Shaping a nanobody against a GxxExxY protein

The nanobody in this tutorial covers a strand near the C-terminus of a GxxExxY protein from Candidatus Uhrbacteria, along with the neighboring helices and the loop that follows the strand. This surface mixes exposed backbone, hydrophobic side chains and charged residues.

Target sequence: MEELSNKADLSYEVVGACFEAYNEVGFGHREKIYYKAIAICLEKRGLTFIQQKRIPVFCHGKKVGDYLVDFLIGDQIILELKVGERFKLNDYKQLKSYLVSFNKPLGLLVRFGEDGVTYTRILPPIQTTPNS

Starting nanobody: QVQLQESGGGLVQAGGSLRLSCAASGNSIRGYDVGWYRQAPGKERELVAGIDRFDVTDYADSVKGRFTISRDNAKNTVYLQMNSLKPEDTAVYYCAVYGEYRGKKPRPLDYWGQGTQVTVSS

Computed backbone of the complex, before any changes:
Amino acid sequence: MEELSNKADLSYEVVGACFEAYNEVGFGHREKIYYKAIAICLEKRGLTFIQQKRIPVFCHGKKVGDYLVDFLIGDQIILELKVGERFKLNDYKQLKSYLVSFNKPLGLLVRFGEDGVTYTRILPPIQTTPNS
Amino acid sequence: QVQLQESGGGLVQAGGSLRLSCAASGNSIRGYDVGWYRQAPGKERELVAGIDRFDVTDYADSVKGRFTISRDNAKNTVYLQMNSLKPEDTAVYYCAVYGEYRGKKPRPLDYWGQGTQVTVSS
Repeated sequence: MEELSNKADLSYEVVGACFEAYNEVGFGHREKIYYKAIAICLEKRGLTFIQQKRIPVFCHGKKVGDYLVDFLIGDQIILELKVGERFKLNDYKQLKSYLVSFNKPLGLLVRFGEDGVTYTRILPPIQTTPNS
Repeated sequence: QVQLQESGGGLVQAGGSLRLSCAASGNSIRGYDVGWYRQAPGKERELVAGIDRFDVTDYADSVKGRFTISRDNAKNTVYLQMNSLKPEDTAVYYCAVYGEYRGKKPRPLDYWGQGTQVTVSS
């Protein structure tokens, strides 16, 4: 039985949705416009997602705060969007921590700039030796 | 586009050392995360060492303390120093880079080398 890689296919569809949103709307809009445009393009592709997903943080069982992720897509990919700004070290660290907190296998940092779409993928930390 | 060429593999006795190189061409790898993977016959490819674009390193437990990944951006090259080699380290070793892509059309997220054989005899 041949199996398609669902993770690789999903990642390409998500990136495709981001490029479609950028190309349809063009550069020069506020970030909120692009969040909505990406959501429309994800829906058009039949992808499920949650916007503004909260990640609760606890200390001894008591909630001390939340982080908000831009998109959680297909229960597998965390996407973070920036408009105009270059990615900073904290953007990478934050997305890595989200991947750990949600136990997700892949993150995407996407930037919409005047020159086009910039994107990169973020992997979670290398896990300890797996049980085998 | 980035093209990768691994070198430095070979046959070595257990307890010995090898230094693998991954030379990149076509574009700078300065903004890239780099991983060293290995694949032994009949096994799945596994990530053993990584260095991100901010030079933060990470290692699989099986190689921690024995392997050291490093980057030389001026030479556009990533290295894997492998010490205290064991027969279990025998595999084809691949480097892979995961960079930023910029443009109007999507492209693949990763680039891979062809691999270099490491064989550790007892």

Numbering runs sequentially along each chain and follows no antibody scheme. Every structure and outcome here is computed, with none measured in an assay. Each mutant is compared with the baseline, the best design so far, which is at first the starting nanobody.

1. What does P108S do in the binder's CDR3? It is predicted to be neutral, so the baseline stays. Proline only grazes target Y12 and Y119, and serine grazes Y119, while binder D58 picks up a contact with target P125. The proline ring seems to contribute little.

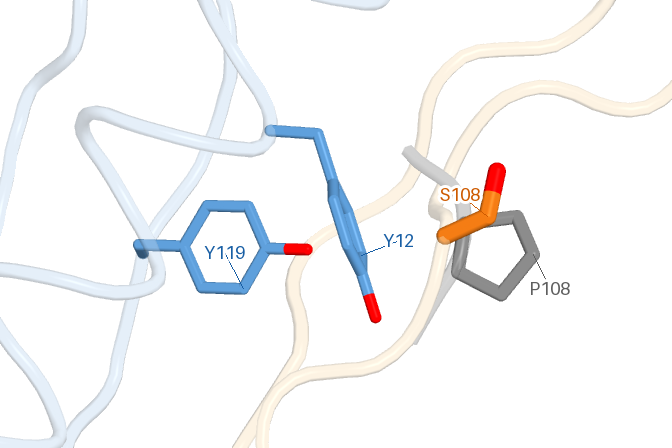
P108S near target Y12 and Y119, with the old side chain in gray, the new one in orange and target residues in blue. These views use one predicted model apiece and draw its polar contacts as dashes; only those that persist from model to model count as bonds in the text.

2. Does reversing a CDR3 charge with R107E matter? Computed binding holds steady, and the mutation is set aside. Either residue hydrogen bonds to target Y119 through its own backbone, which may be why the side chain's charge makes little difference.

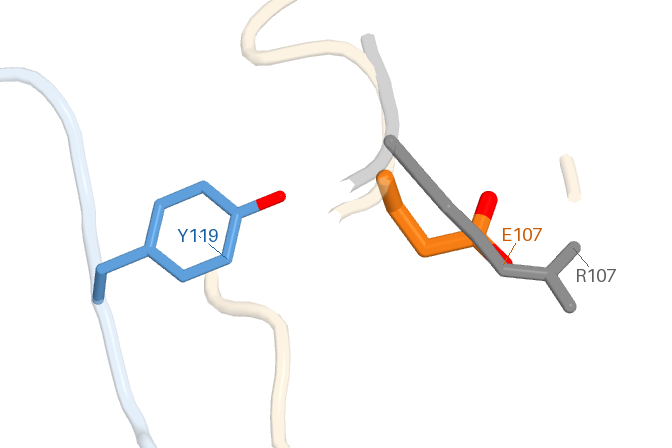
R107E beside target Y119.

3. Can one hydrophobic residue replace another in CDR2, as in F54I? The modelled interface deteriorates, so F54 stays. Phenylalanine lies against target L89 and Y92, whereas the mutant cannot be placed reliably on the target. A flat ring may cover this helical patch better than a smaller, branched side chain.

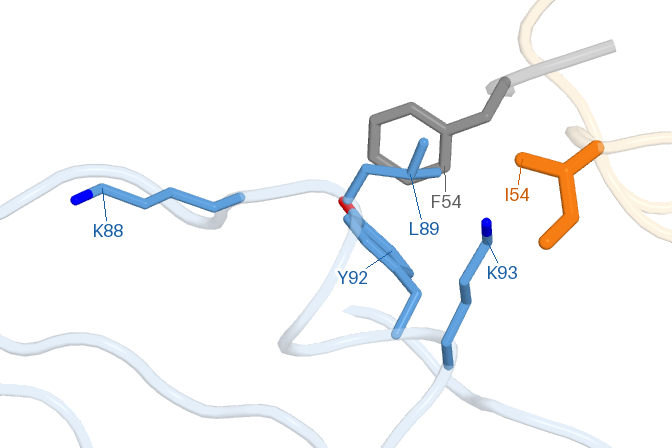
F54I with target K88, L89, Y92 and K93.

4. What happens when Y101S removes a ring from CDR3? Predicted affinity is about the same, and the baseline is unchanged. Serine loses tyrosine's packing against target F19 but still contacts target Y119 and pairs with it backbone to backbone. That pairing probably matters more than the ring.

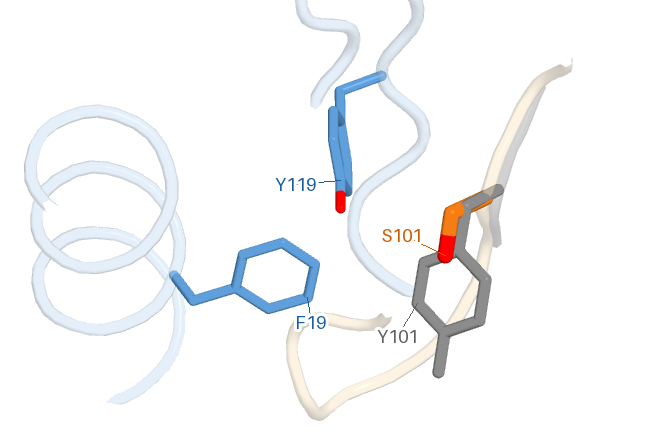
Y101S with target F19 and Y119.

5. How does D58E/G103S fare, with slightly larger residues in CDR2 and CDR3? Computed binding goes down, and both mutations are dropped. In the baseline, D58 rests against target I126 and hydrogen bonds to its backbone, while G103 makes a backbone pairing with target V117. The mutant has no dependable modelled position, and either change could be responsible.

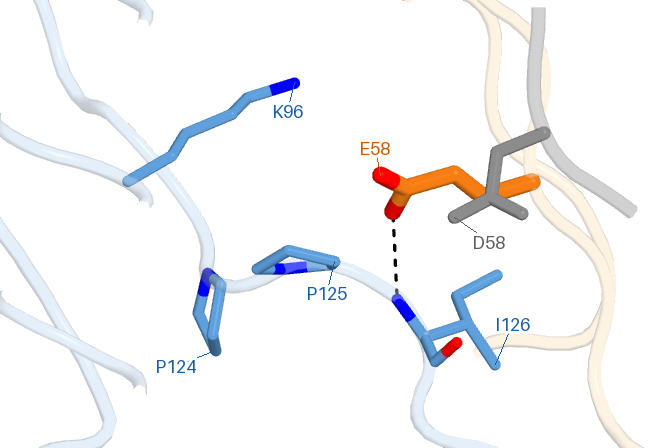
D58E with target K96, P124, P125 and I126.

6. What if D52N removes a CDR2 charge while keeping nearly the same shape? The mutation is predicted to be deleterious and is discarded. Aspartate forms a salt bridge with target K96, which an uncharged amide cannot reproduce. That loss is the likely cause, although the mutant's placement is too uncertain to show new contacts.

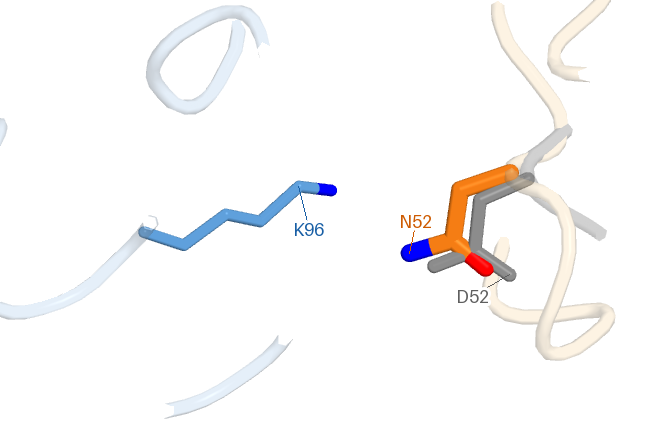
D52N near target K96, with the mutant laid onto the earlier design's pose.

7. How does the interface respond to the CDR3 charge reversal E100K? Predicted affinity falls, so E100 remains. Glutamate fits against target F87, T118 and T120 and hydrogen bonds to target Y92. No trustworthy complex emerges with lysine, whose longer, positive side chain cannot accept a hydrogen bond and may suit this site poorly.

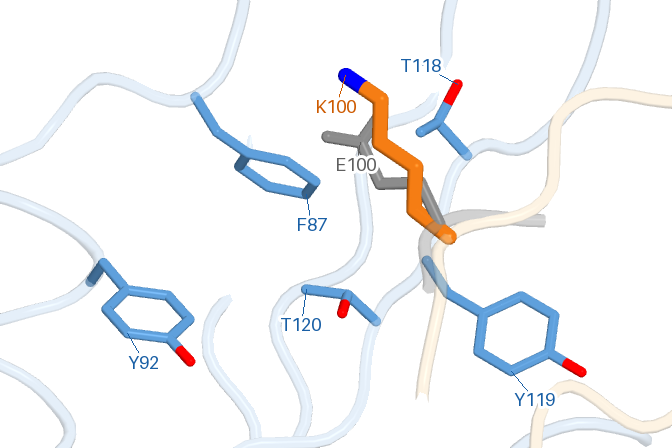
E100K among target F87, Y92, T118, Y119 and T120.

8. Does lengthening a CDR3 acid through D110E change anything? The modelled interface is about as good as before, and D110 is retained. Both acids form a salt bridge with target R121, suggesting some freedom in length. Elsewhere, binder D58 gains contact with target P125, and the backbone of binder K104 loses its hydrogen bond to target N23.

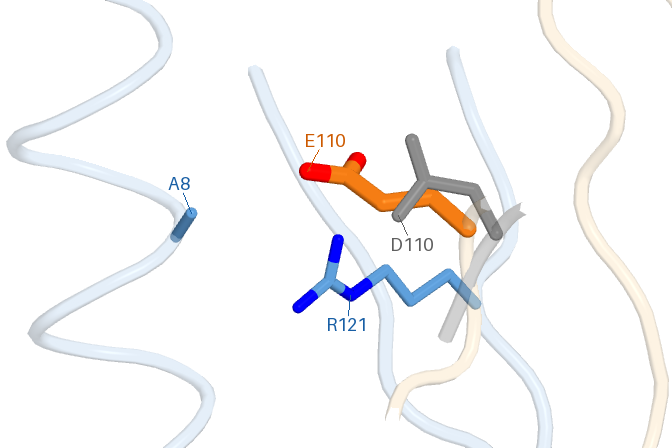
D110E with target A8 and R121.

9. What comes of a larger aromatic residue in CDR3, Y98W? The modelled interface improves, and this mutant becomes the baseline. Tyrosine leans on target R121, whereas tryptophan reaches target L123, a nonpolar partner that plausibly suits its broader ring system. Binder R102 also gains packing against target T118, while binder E100 and L109 lose theirs against target T120 and R121, respectively.

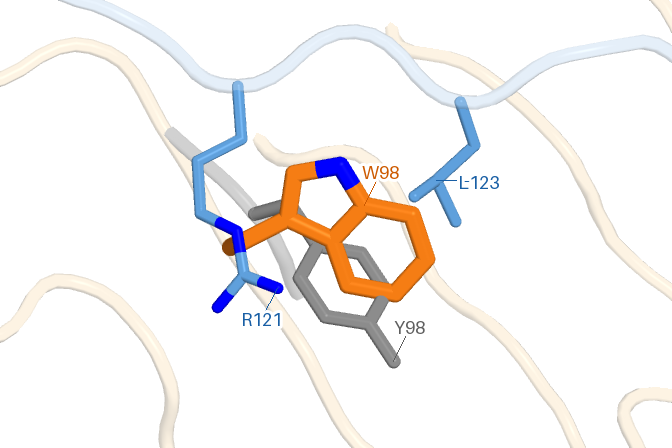
Y98W with target R121 and L123.

10. With W98 in place, what is the effect of P108A? Computed binding hardly moves, so proline stays. It brushes target Y119, and alanine only brushes target Y12 and Y119. As with serine earlier, the side chain here appears to be peripheral.

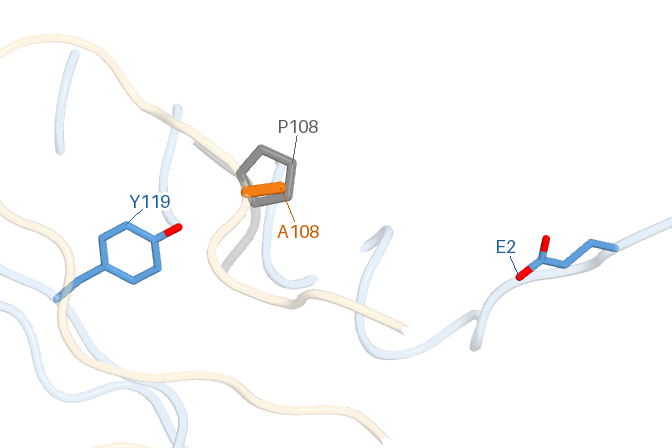
P108A with target E2 and Y119.

11. What does a long, flexible side chain bring to CDR3 in P106K? The change is predicted to be neutral and is not kept. Proline contacts target F19, while lysine stretches along target Y12, V15, G16 and F19 and hydrogen bonds to the Y12 backbone. Other contacts appear, including binder L109 with target S11, though binder Y101 leaves F19. Broader contact alone evidently does not ensure a better prediction.

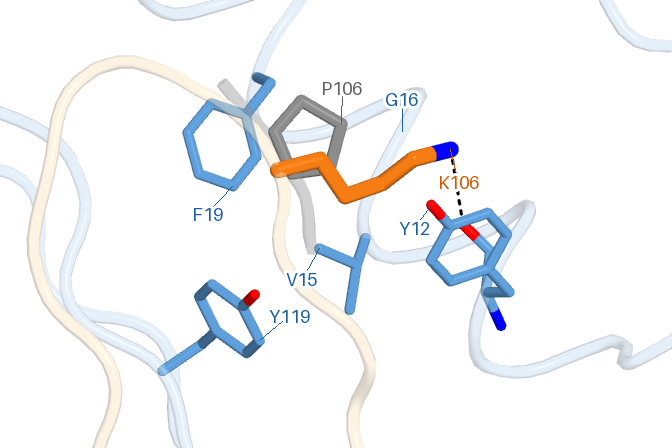
P106K with target Y12, V15, G16, F19 and Y119.

12. And an aromatic ring at the same position, P106Y? Predicted affinity falls, leaving the baseline as it is. Tyrosine keeps proline's contact with target F19 and adds target Y12, V15 and Y119, while binder R102 gains a hydrogen bond to target T118. These contacts do not explain the decline.

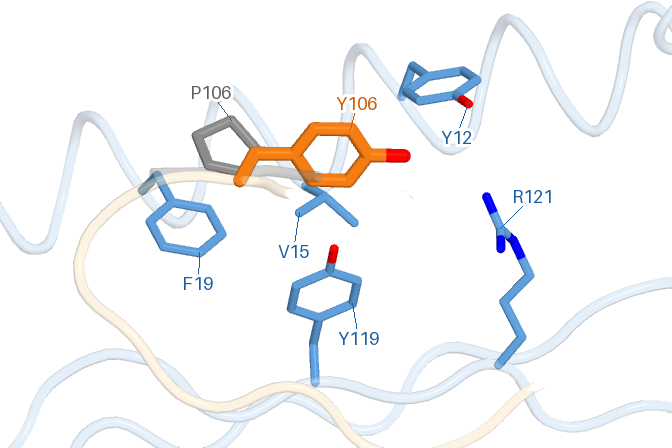
P106Y with target Y12, V15, F19, Y119 and R121.

13. What follows from adding a small side chain to CDR3 with G99S? Computed binding goes down, and glycine is kept. Both residues make only faint contact with target Y119 and T120, so the contacts offer no explanation. The loop may need a backbone shape that glycine adopts more easily.

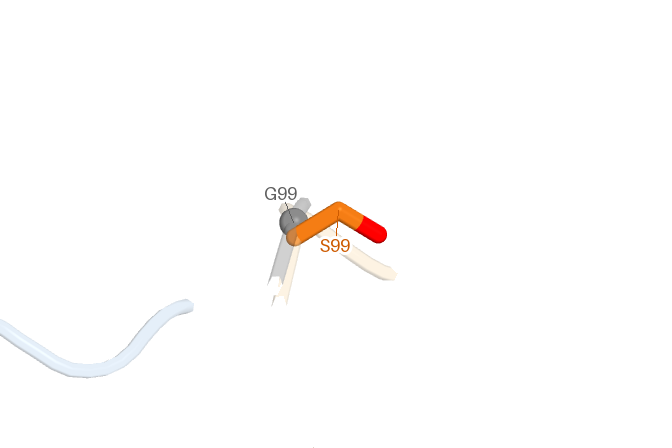
G99S, with no target residue close enough to be drawn.

14. How does CDR2 respond to G50L/D58S, which enlarges one residue and shrinks another? Predicted affinity rises sharply, and both mutations enter the baseline. Leucine packs against target I126, which glycine scarcely reaches. Serine preserves aspartate's packing on I126 and its hydrogen bond to that backbone, and adds contact with target P125. Binder R53 also gains a hydrogen bond to the backbone of target R121, and binder E100 again packs against target T120. Better coverage of the nonpolar loop is a plausible reason, but neither mutation can be credited alone.

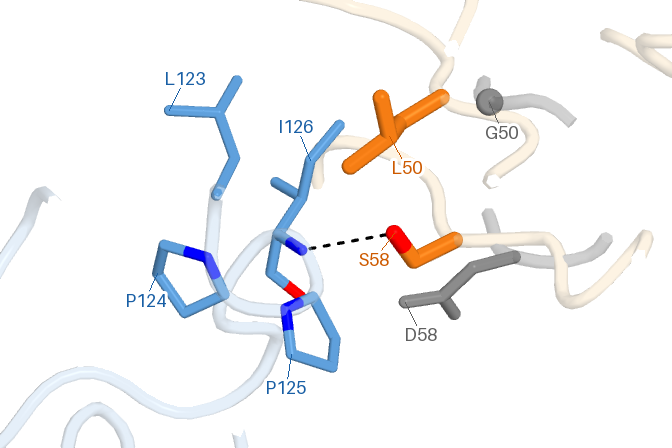
G50L/D58S with target L123, P124, P125 and I126.

15. What if R107G removes a CDR3 side chain altogether? This is predicted to be beneficial, and G107 joins the baseline. Its backbone keeps the hydrogen bond to target Y119, and the backbone of binder P108 now bonds to Y119 too. Binder L109 gains contact with target S11, while binder Y101 loses target F19. Since R107E is neutral, glycine's flexibility or small size is a likelier explanation than the loss of positive charge.

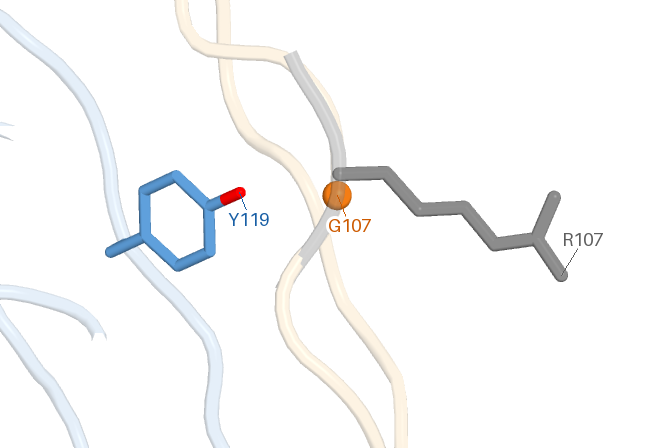
R107G beside target Y119.

16. How does E100S/L109Y fare, redistributing bulk within CDR3? The modelled interface deteriorates, and neither mutation is kept. Serine gives up glutamate's hydrogen bond to target Y92 and its packing against target F87, T118 and T120. Tyrosine retains leucine's contacts with target Y12 and Y119 but trades S11 and R121 for V15. Binder P108 loses its backbone bond to Y119, although binder Y101 regains target F19. The result fits the earlier E100K outcome, but the two mutations cannot be separated here.

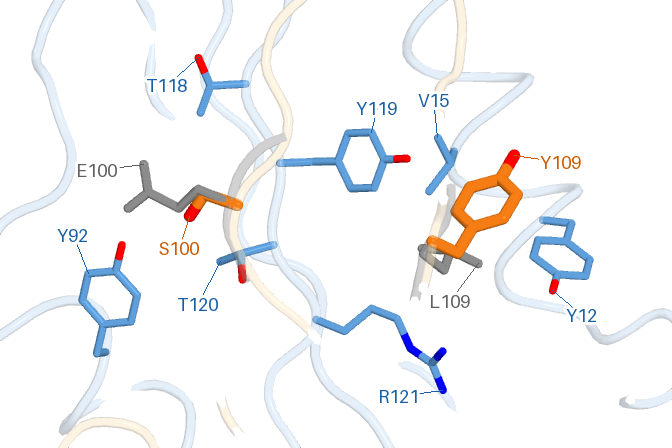
E100S/L109Y with target Y12, V15, Y92 and T118 through R121.

The best design overall carries G50L/D58S/Y98W/R107G. Its interface is modelled with confidence, and its predicted binding is far better than that of the starting nanobody.

Final nanobody: QVQLQESGGGLVQAGGSLRLSCAASGNSIRGYDVGWYRQAPGKERELVALIDRFDVTSYADSVKGRFTISRDNAKNTVYLQMNSLKPEDTAVYYCAVWGEYRGKKPGPLDYWGQGTQVTVSS

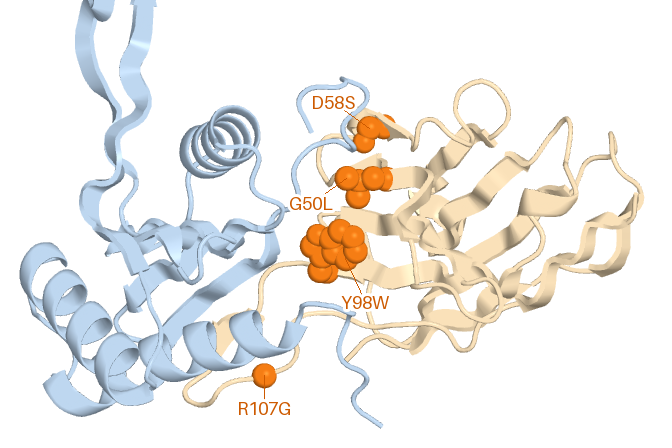
The whole final complex, with the target in pale blue, the binder in pale orange and side chains that differ from the start as orange spheres.

The predictions favor a binder that lays its CDR3 backbone along the target strand, with binder positions 99, 101, 103, 107 and 108 hydrogen bonding to target V117, Y119 or T120. Glycine is preferred at 99 and 107, while 101 and 108 tolerate small side chains. Around the strand, the favored packing comes from binder F54 on target L89 and Y92, binder W98 on target R121 and L123, and the binder pair L50 and S58 at target P125 and I126.

Acids are favored at binder position 52 for target K96 and at 100 for the site around target Y92, and either aspartate or glutamate serves at 110 opposite target R121. The predictions argue against neutralizing binder D52, reversing the charge of E100, replacing F54 with isoleucine, or placing serine at 99 or tyrosine at 106. They also disfavor D58E/G103S and E100S/L109Y as pairs.